The starting design is a 78-residue minibinder that lays two helices against a bacterial DUF86 domain-containing protein.

Starting design: SLTVNGMTLKELYYKSSDDQDASVDLLDDIEEFIDKADDSEAKDKKVAQKAFKAQKAFVKGYNKFMDNFAVAVYDLNN

Target: MEKKDVKHLRNMLEGAKDGVGFSKNRTRTDLDGDRQLTLSLLKSLEMIGMAAARVSKTCQNGCEPIPWKQVIEMKQQVVHTYWEIDRDWVWDRITRDLPPLIEALENVLASEGD

Predicted complex (target, then binder):
């Protein structure tokens, strides 16, 4: 696995952990009244998508548990959400998609030491 | 809707987002050059190291610009 792929995988993991961390002990309803929380979650998703787009195709093919097309598309989806907010979409990405992504990224990065 | 060079504000935002991606791509390419350069490329490596430092600072500044633009767009729509 190339050095640049490891960097971007680590950036994806950092963004995913931040997003889950910001949502800890929160509810979907909190997004309706908390501008800073909502913007922090959007930023986390954007960072993940930006990093994912820069992981080489070879590395993506070797990390099949990660839904690369969906994750890469998140930056563009976040860009649309700044123009027409969809707090349900944001919440679902954070609470449903990020925990399994973290697990997959941790597994990939742990095998890097082998 | 008002346009500049055929672009609405939304299209300017999308363009800015694409340029952010390109600025990071260039930073990655310069870093890879530095990593692959050996002693036979010592002059080019030194130039690339200077370019990397400058481009890294540019990317950091561009990220801040994009954060501010995104917040302003969010506030416009919410």
């Amino acid at each position: 696995m190339e050095k640049k792929d490891v960097k971007h995988l680590r950036n994806m993991l950092e963004g995913a952990k931040d997003g889950v961390g910001f949502s800890k002990n929160r509810t979907r309803t909190d997004l309706d009244g908390d501008r800073q929380l909502t913007l922090s979650l959007l930023k986390s998703l954007e960072m993940i998508g930006m990093a994912a787009a820069r992981v080489s195709k070879t590395c993506q093919n070797g990390c099949e548990p990660i839904p690369w097309k969906q994750v890469i598309e998140m930056k563009q989806q976040v860009v649309h959400t700044y123009w027409e907010i969809d707090r349900d979409w944001v919440w679902d990405r954070i609470t449903r998609d990020l925990p399994p992504l973290i697990e997959a990224l941790e597994n990939v990065l742990a095998s890097e030491g082998d | 809707s008002l346009t500049v060079n055929g672009m609405t504000l939304k299209e300017l935002y999308y363009k800015s987002s694409d340029d952010q991606d390109a600025s990071v791509d260039l930073l990655d390419d310069i870093e890879e050059f530095i990593d692959k350069a050996d002693d036979s490329e010592a002059k080019d490596k030194k130039v690339a190291q200077k370019a990397f430092k400058a481009q890294k600072a540019f990317v950091k500044g561009y990220n801040k610009f994009m954060d501010n633009f995104a917040v302003a767009v969010y506030d416009l729509n919410n």

The structures described here and the effect of every mutation are computed predictions, not measurements.

On the binder's first helix, Leu9, Lys10 and Tyr13 gather around the target's Trp83. Further along, the binder's acidic Asp21, Asp25, Asp28, Glu31 and Asp35 meet the target's basic Lys75, Arg54, Lys7 and Lys3. The second helix covers target Tyr82 and Trp83 and sets the binder's Tyr74 among target Thr38, Leu39, Leu42, Tyr82 and Ile85. This design is the first template, and any variant that improves on the template replaces it.

The L76M variant is predicted to bind the target about as tightly as the template. The binder's Leu76, on the second helix, only grazes target Trp83, whereas the longer methionine rests against it. The added contact brings no clear benefit, so Leu76 stays.

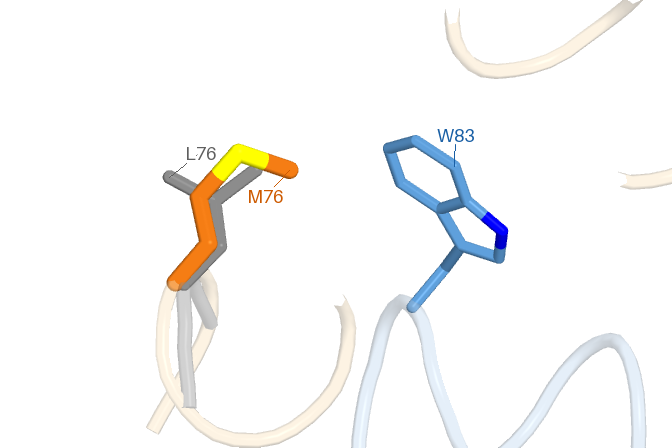
L76M beside target Trp83, with the old side chain in gray, the new one in orange and the target in blue. Here and below, any dashes link polar atoms that lie close in one sampled model; the description keeps to bonds found in a majority of the models.

Binding after L9M+Y74A is predicted to be weaker. In the binder, Met9 still lies against target Trp83, but Ala74 hardly reaches the pocket that tyrosine filled and cannot hydrogen-bond to target Arg87. Emptying a largely hydrophobic pocket is the likely cost, although the two mutations are not separated. Neither is kept.

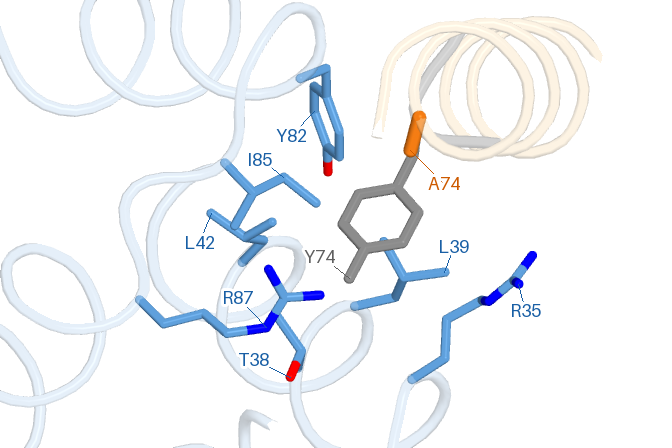
Y74A among target Thr38, Leu39, Leu42, Tyr82, Ile85 and Arg87.

The L9K+V73F+L76A variant is expected to bind the target worse. The binder's Lys9 and Phe73 both touch target Trp83, but position 73 loses target Tyr82, and Ala76 makes no lasting contact. The first helix also loses some of its hold on target Lys75. A charge and a bulky ring may fit poorly around the tryptophan, and the template stands.

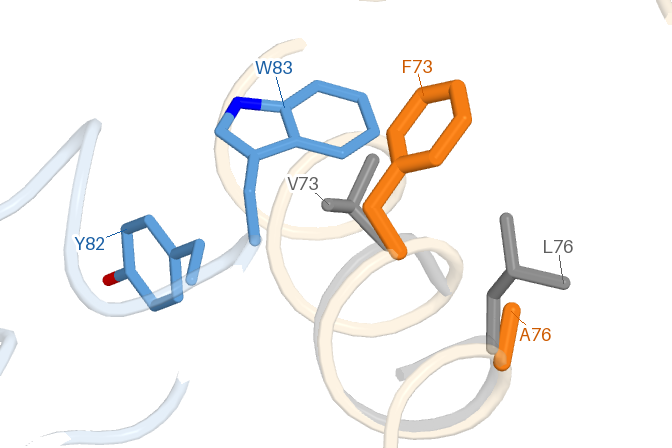
V73F and L76A near target Tyr82 and Trp83.

V24L+V73T+Y74F is classed as affinity-enhancing in the prediction. The binder's Leu24 still leans on target Arg54, and its Thr73 on target Tyr82 and Trp83. Phe74 keeps tyrosine's packing in the pocket while giving up the hydrogen bond to target Arg87, which suggests that the ring matters more than the hydroxyl. Hydrogen bonds to the target's backbone also shift from binder Asn77 to Asn78. No single mutation can take the credit, and all three enter the template.

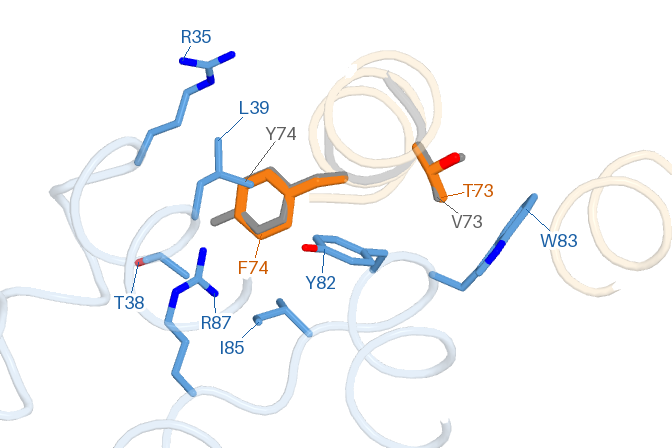
Y74F and V73T with target Thr38, Leu39, Tyr82, Trp83, Ile85 and Arg87.

The L9N variant is predicted to bind far less tightly than the template. The binder's Leu9 lay against target Trp83, and with asparagine there the binder has no reliable placement. A short, polar amide is probably a poor partner for the broad indole ring. Leucine stays.

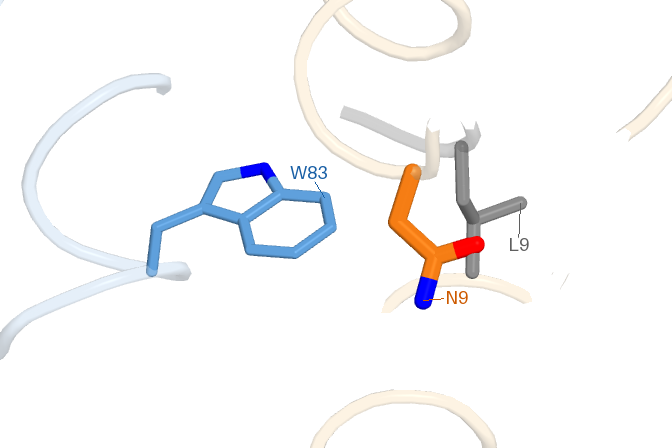
L9N near target Trp83, with the variant laid onto the template's pose.

Computed binding after Y13N+E32D is stronger. The binder's Tyr13 touched target Val79 and Trp83; Asn13 gives up the valine but stays against the tryptophan and adds a hydrogen bond to it. Binder Asp32, like the glutamate before it, sits near the like-charged target Glu2. The new hydrogen bond is a plausible source of the gain, though it is not tested alone. Both mutations are carried forward.

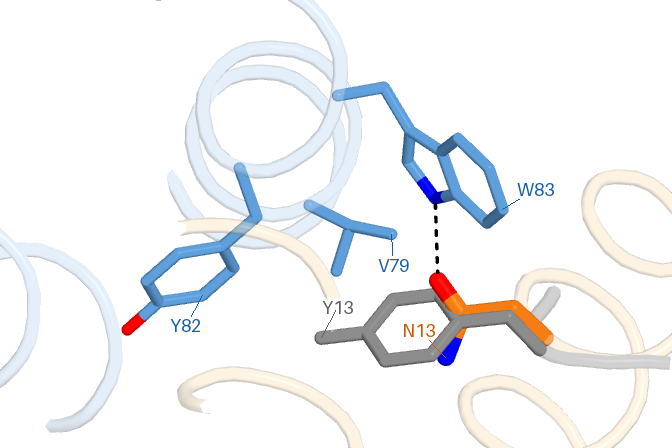
Y13N beside target Val79, Tyr82 and Trp83.

The F52Y+A72D+N78Q variant is modelled as binding much worse, and no dependable complex emerges. The binder's terminal Asn78 had hydrogen-bonded to the backbone of target Tyr82 and Ile85, while its Phe52 and Ala72 had no lasting contact with the target. The cost could lie at the terminus or in how the second helix packs within the binder. The set is dropped.

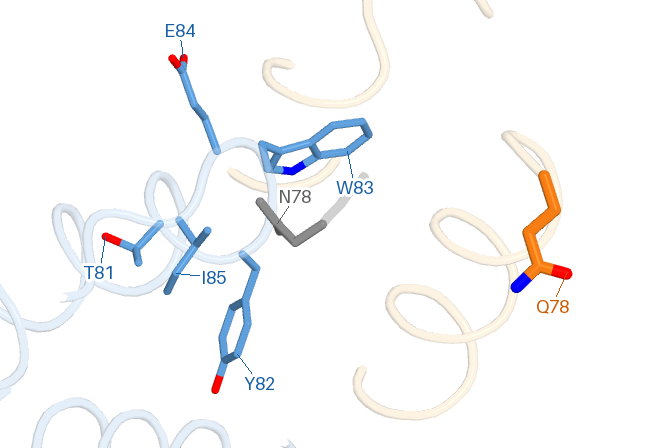
N78Q near target Tyr82, Trp83 and Ile85, with the variant laid onto the template's pose.

K10E+D67E is predicted to be strongly affinity-reducing, leaving the binder's position uncertain. Binder Lys10 had rested on target Trp83, and binder Asp67 had paired with target Lys43. Reversing the charge at position 10, near target Glu84, may cause repulsion, though the longer acid at 67 could also upset its salt bridge. Neither is retained.

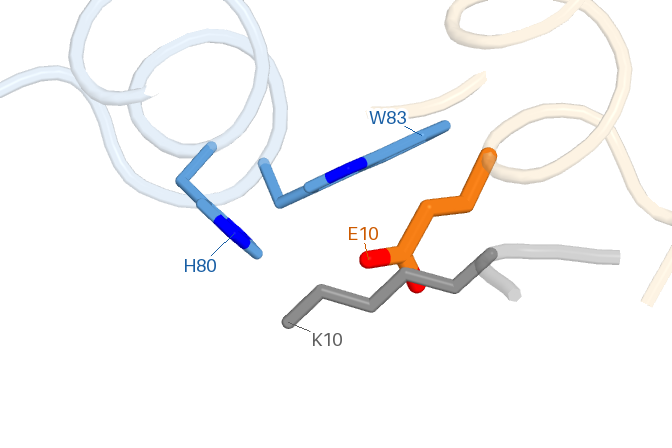
K10E with target His80 and Trp83.

The N78Q variant is predicted to bind more tightly than the template. Longer by one methylene, the binder's Gln78 trades asparagine's backbone hydrogen bonds and its contact with target Ile85 for a hydrogen bond to target Arg87. Elsewhere, binder Lys10 gains a salt bridge to target Glu84. N78Q joins the template, and its success alone points to F52Y, A72D or both as the trouble in the earlier triple.

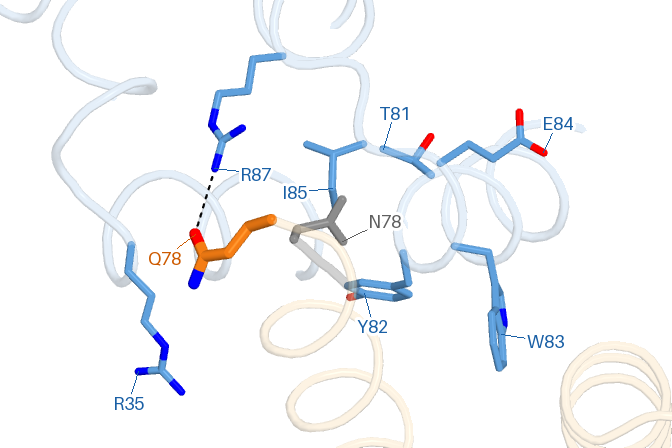
N78Q with target Tyr82, Glu84, Ile85 and Arg87.

Binding after D21F+K36R is expected to be far weaker, with no trustworthy arrangement of the pair. The binder's Asp21 formed salt bridges with both target Arg54 and Lys75, which phenylalanine cannot do. Because binder Lys36 had no steady partner on the target and arginine keeps its charge, the lost aspartate is the likelier cause. The template is unchanged.

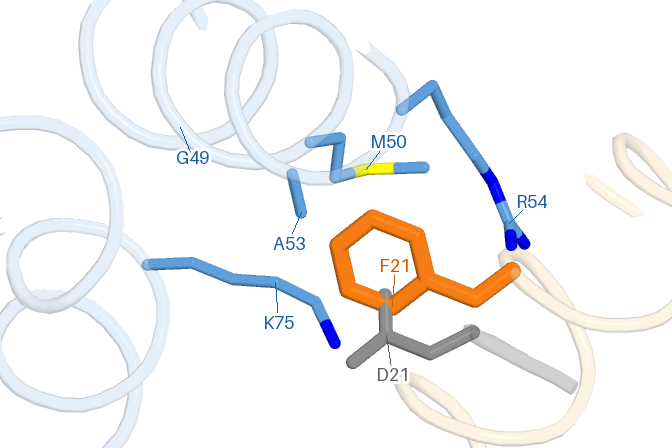
D21F among target Met50, Ala53, Arg54 and Lys75.

The K10H+F74W variant is predicted to bind much worse and cannot be placed reliably. At binder position 10, a mostly neutral histidine would struggle to replace lysine's salt bridge to target Glu84. At position 74, tryptophan may be too large for the pocket that holds phenylalanine. Either could explain the drop, and both are discarded.

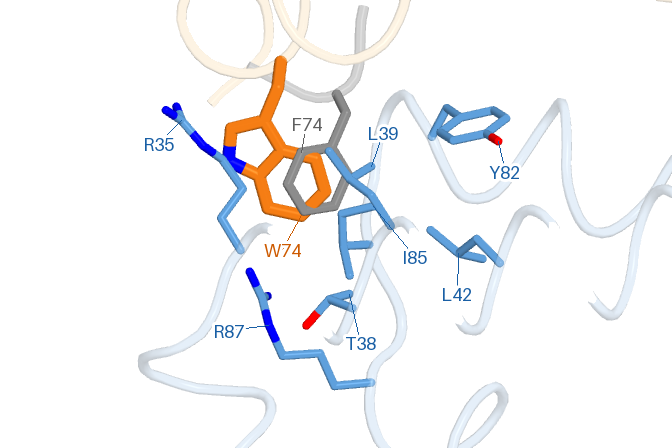
F74W among target Thr38, Leu39, Leu42, Tyr82 and Ile85.

D32Y+A70I is computed to be sharply affinity-reducing, with no settled binding geometry. Replacing binder Asp32 removes a negative charge near target Glu2, which might seem helpful. However, binder Ala70 lies against target Tyr82, where a branched isoleucine may not fit, and the new tyrosine could carry its own cost. The template keeps Asp32 and Ala70.

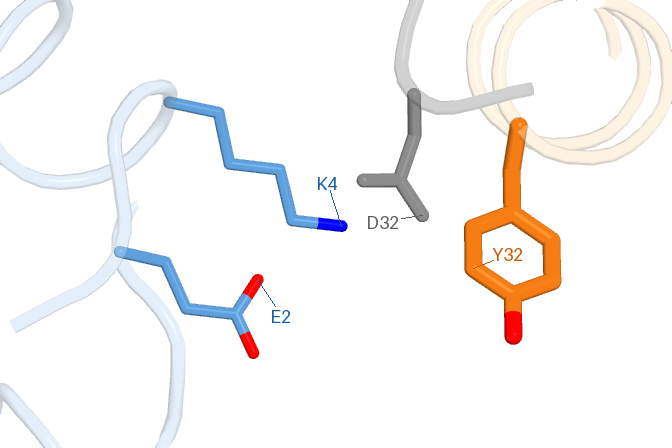
D32Y near target Glu2 and Lys4, with the variant laid onto the template's pose.

The D21S+N77I variant is predicted to bind far less tightly than the template, and its placement is unresolved. Serine lacks the charge that binder Asp21 offered target Arg54 and Lys75. Isoleucine lacks the amide of binder Asn77, which hydrogen-bonded to the backbone of target Tyr82. Both a large and a small replacement at 21 have now accompanied steep losses, suggesting that the charge matters, though neither came alone. The pair is set aside.

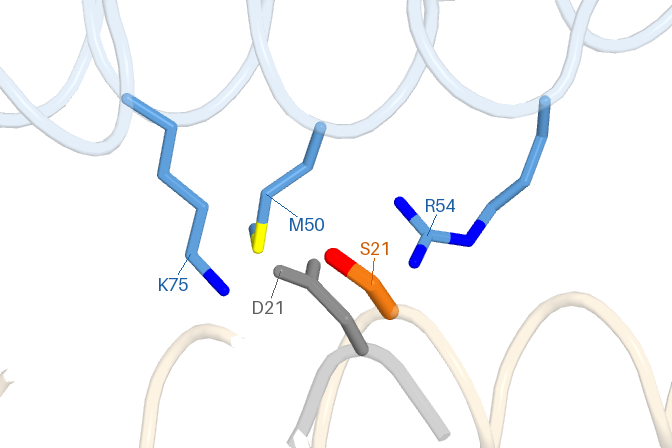
D21S near target Met50, Arg54 and Lys75, with the variant laid onto the template's pose.

Modelled binding after L9H is far weaker, and no convincing complex forms. Histidine might seem able to stack on target Trp83, but it is more polar than the binder's Leu9 and differently shaped, and it apparently cannot reproduce that packing. Leucine remains.

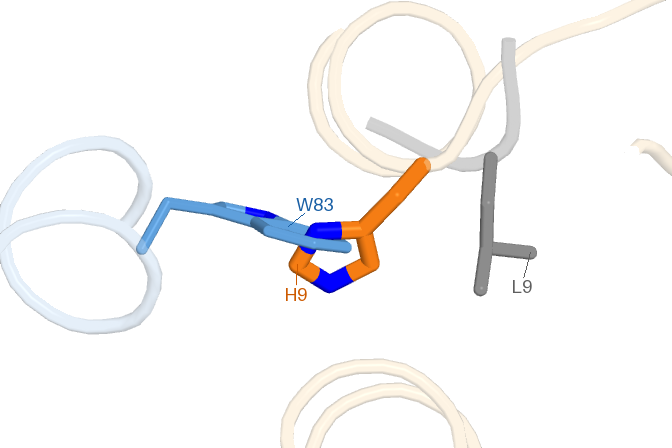
L9H near target Trp83, with the variant laid onto the template's pose.

The L9V variant is expected to bind much worse. The binder's Val9 still touches target Trp83, but its Asn13 loses the hydrogen bond to that residue. Hydrophobicity alone thus seems insufficient: leucine's extra reach may hold the helix where Asn13 can meet the tryptophan. Valine is not adopted.

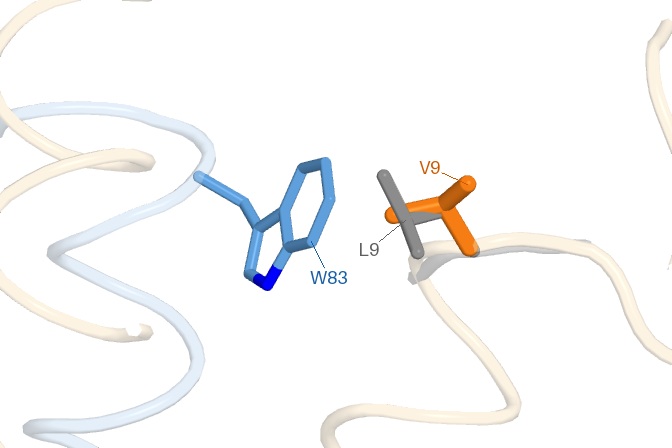
L9V beside target Trp83.

Q20Y+D28N is classed as strongly affinity-reducing in the prediction. Binder Tyr20 replaces a hydrogen bond to target Lys75 with packing against target Met50 and Lys75. Binder Asn28 leaves target Lys7 and His8 for Ala53 and Arg54, while binder Asp21 loses its hold on that arginine. The first helix appears to shift, and its new contacts seem not to repay the lost salt bridges. The template stands.

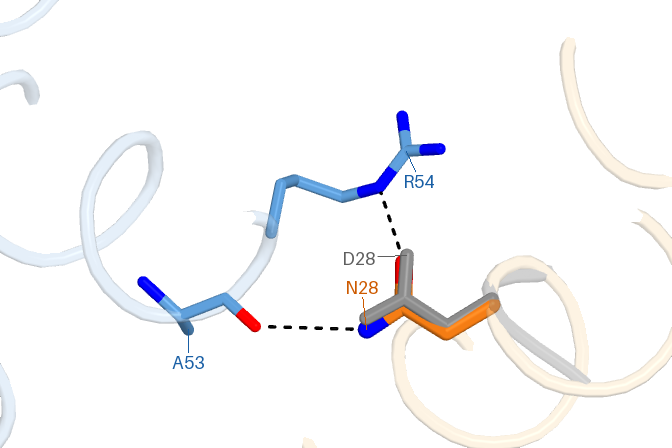
D28N near target Ala53 and Arg54, with the template laid onto the variant's pose.

The K10L+Y14D+D28P variant is predicted to bind far less tightly than the template, with no credible placement. The mutations remove the binder's salt bridges from Lys10 to target Glu84 and from Asp28 to target Lys7, along with the Tyr14 ring that covered target Val79 and His80. Proline may also distort the first helix. These costs cannot be separated, and nothing is carried forward.

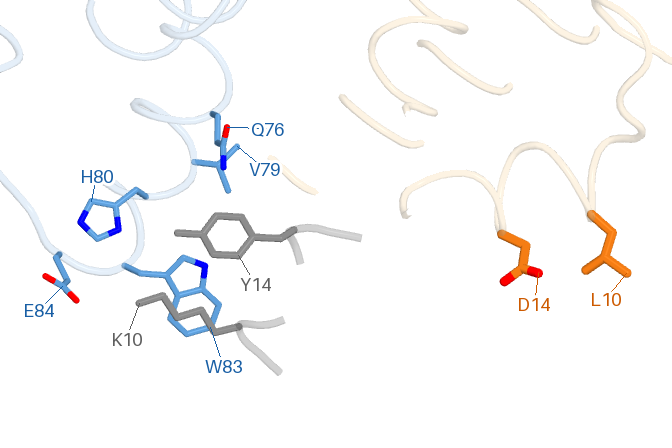
Y14D and K10L near target Val79, His80, Trp83 and Glu84, with the variant laid onto the template's pose.

Binding after L9R+Q20R is computed to be far weaker, and the binder finds no clear position. One arginine replaces binder Leu9 against target Trp83. The other replaces binder Gln20, a hydrogen-bond partner of target Lys75, and may repel that lysine. Lost packing and like charges are both plausible causes, and neither mutation is kept.

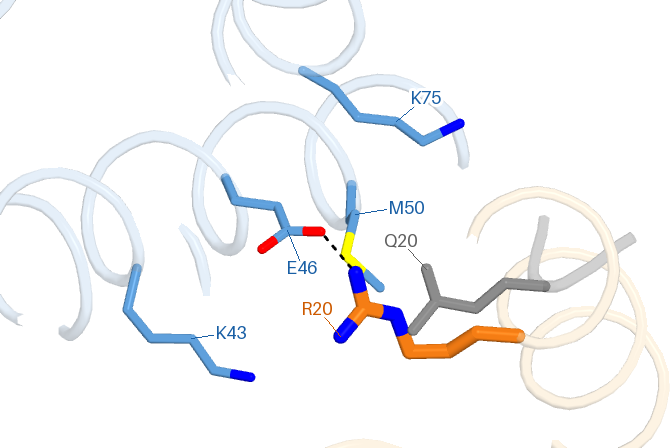
Q20R with target Lys43, Glu46, Met50 and Lys75.

The best design overall carries Y13N+V24L+E32D+V73T+Y74F+N78Q and is predicted to bind far better than the starting design, with a confidently modelled interface.

Final design: SLTVNGMTLKELNYKSSDDQDASLDLLDDIEDFIDKADDSEAKDKKVAQKAFKAQKAFVKGYNKFMDNFAVATFDLNQ

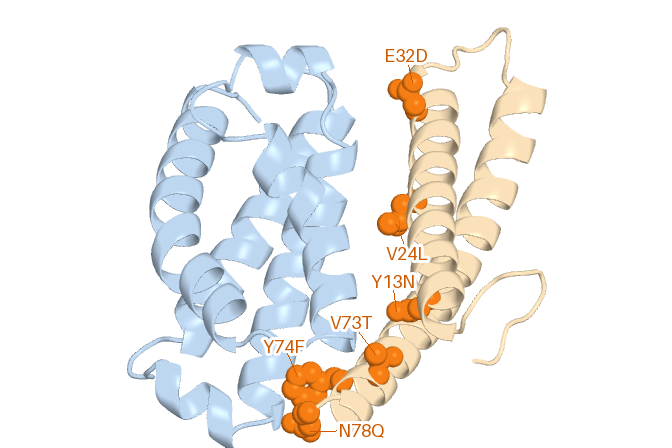
The final complex, with the target in pale blue, the binder in pale orange and the side chains that differ from the start as orange spheres.

Against this target, the predictions favor a binder that surrounds target Trp83 closely, with leucine at binder position 9, a lysine at 10 that also reaches target Glu84, and a hydrogen-bonding asparagine at 13. On the second helix they favor phenylalanine at 74 for the hydrophobic pocket and probably a small residue at 70, followed by a terminal glutamine that reaches target Arg87. They also favor acids at binder positions 21 and 28, facing target Arg54, Lys75 and Lys7. The evidence is firmest for the binder's Leu9 and Gln78, which single mutations test; the other preferences are inferred from combinations.

The changes to avoid in the binder are polar or shorter residues at 9, loss of the positive charge at 10, a much smaller or larger side chain at 74, and neutral replacements for the acids at 21 and 28, even when new contacts appear in return.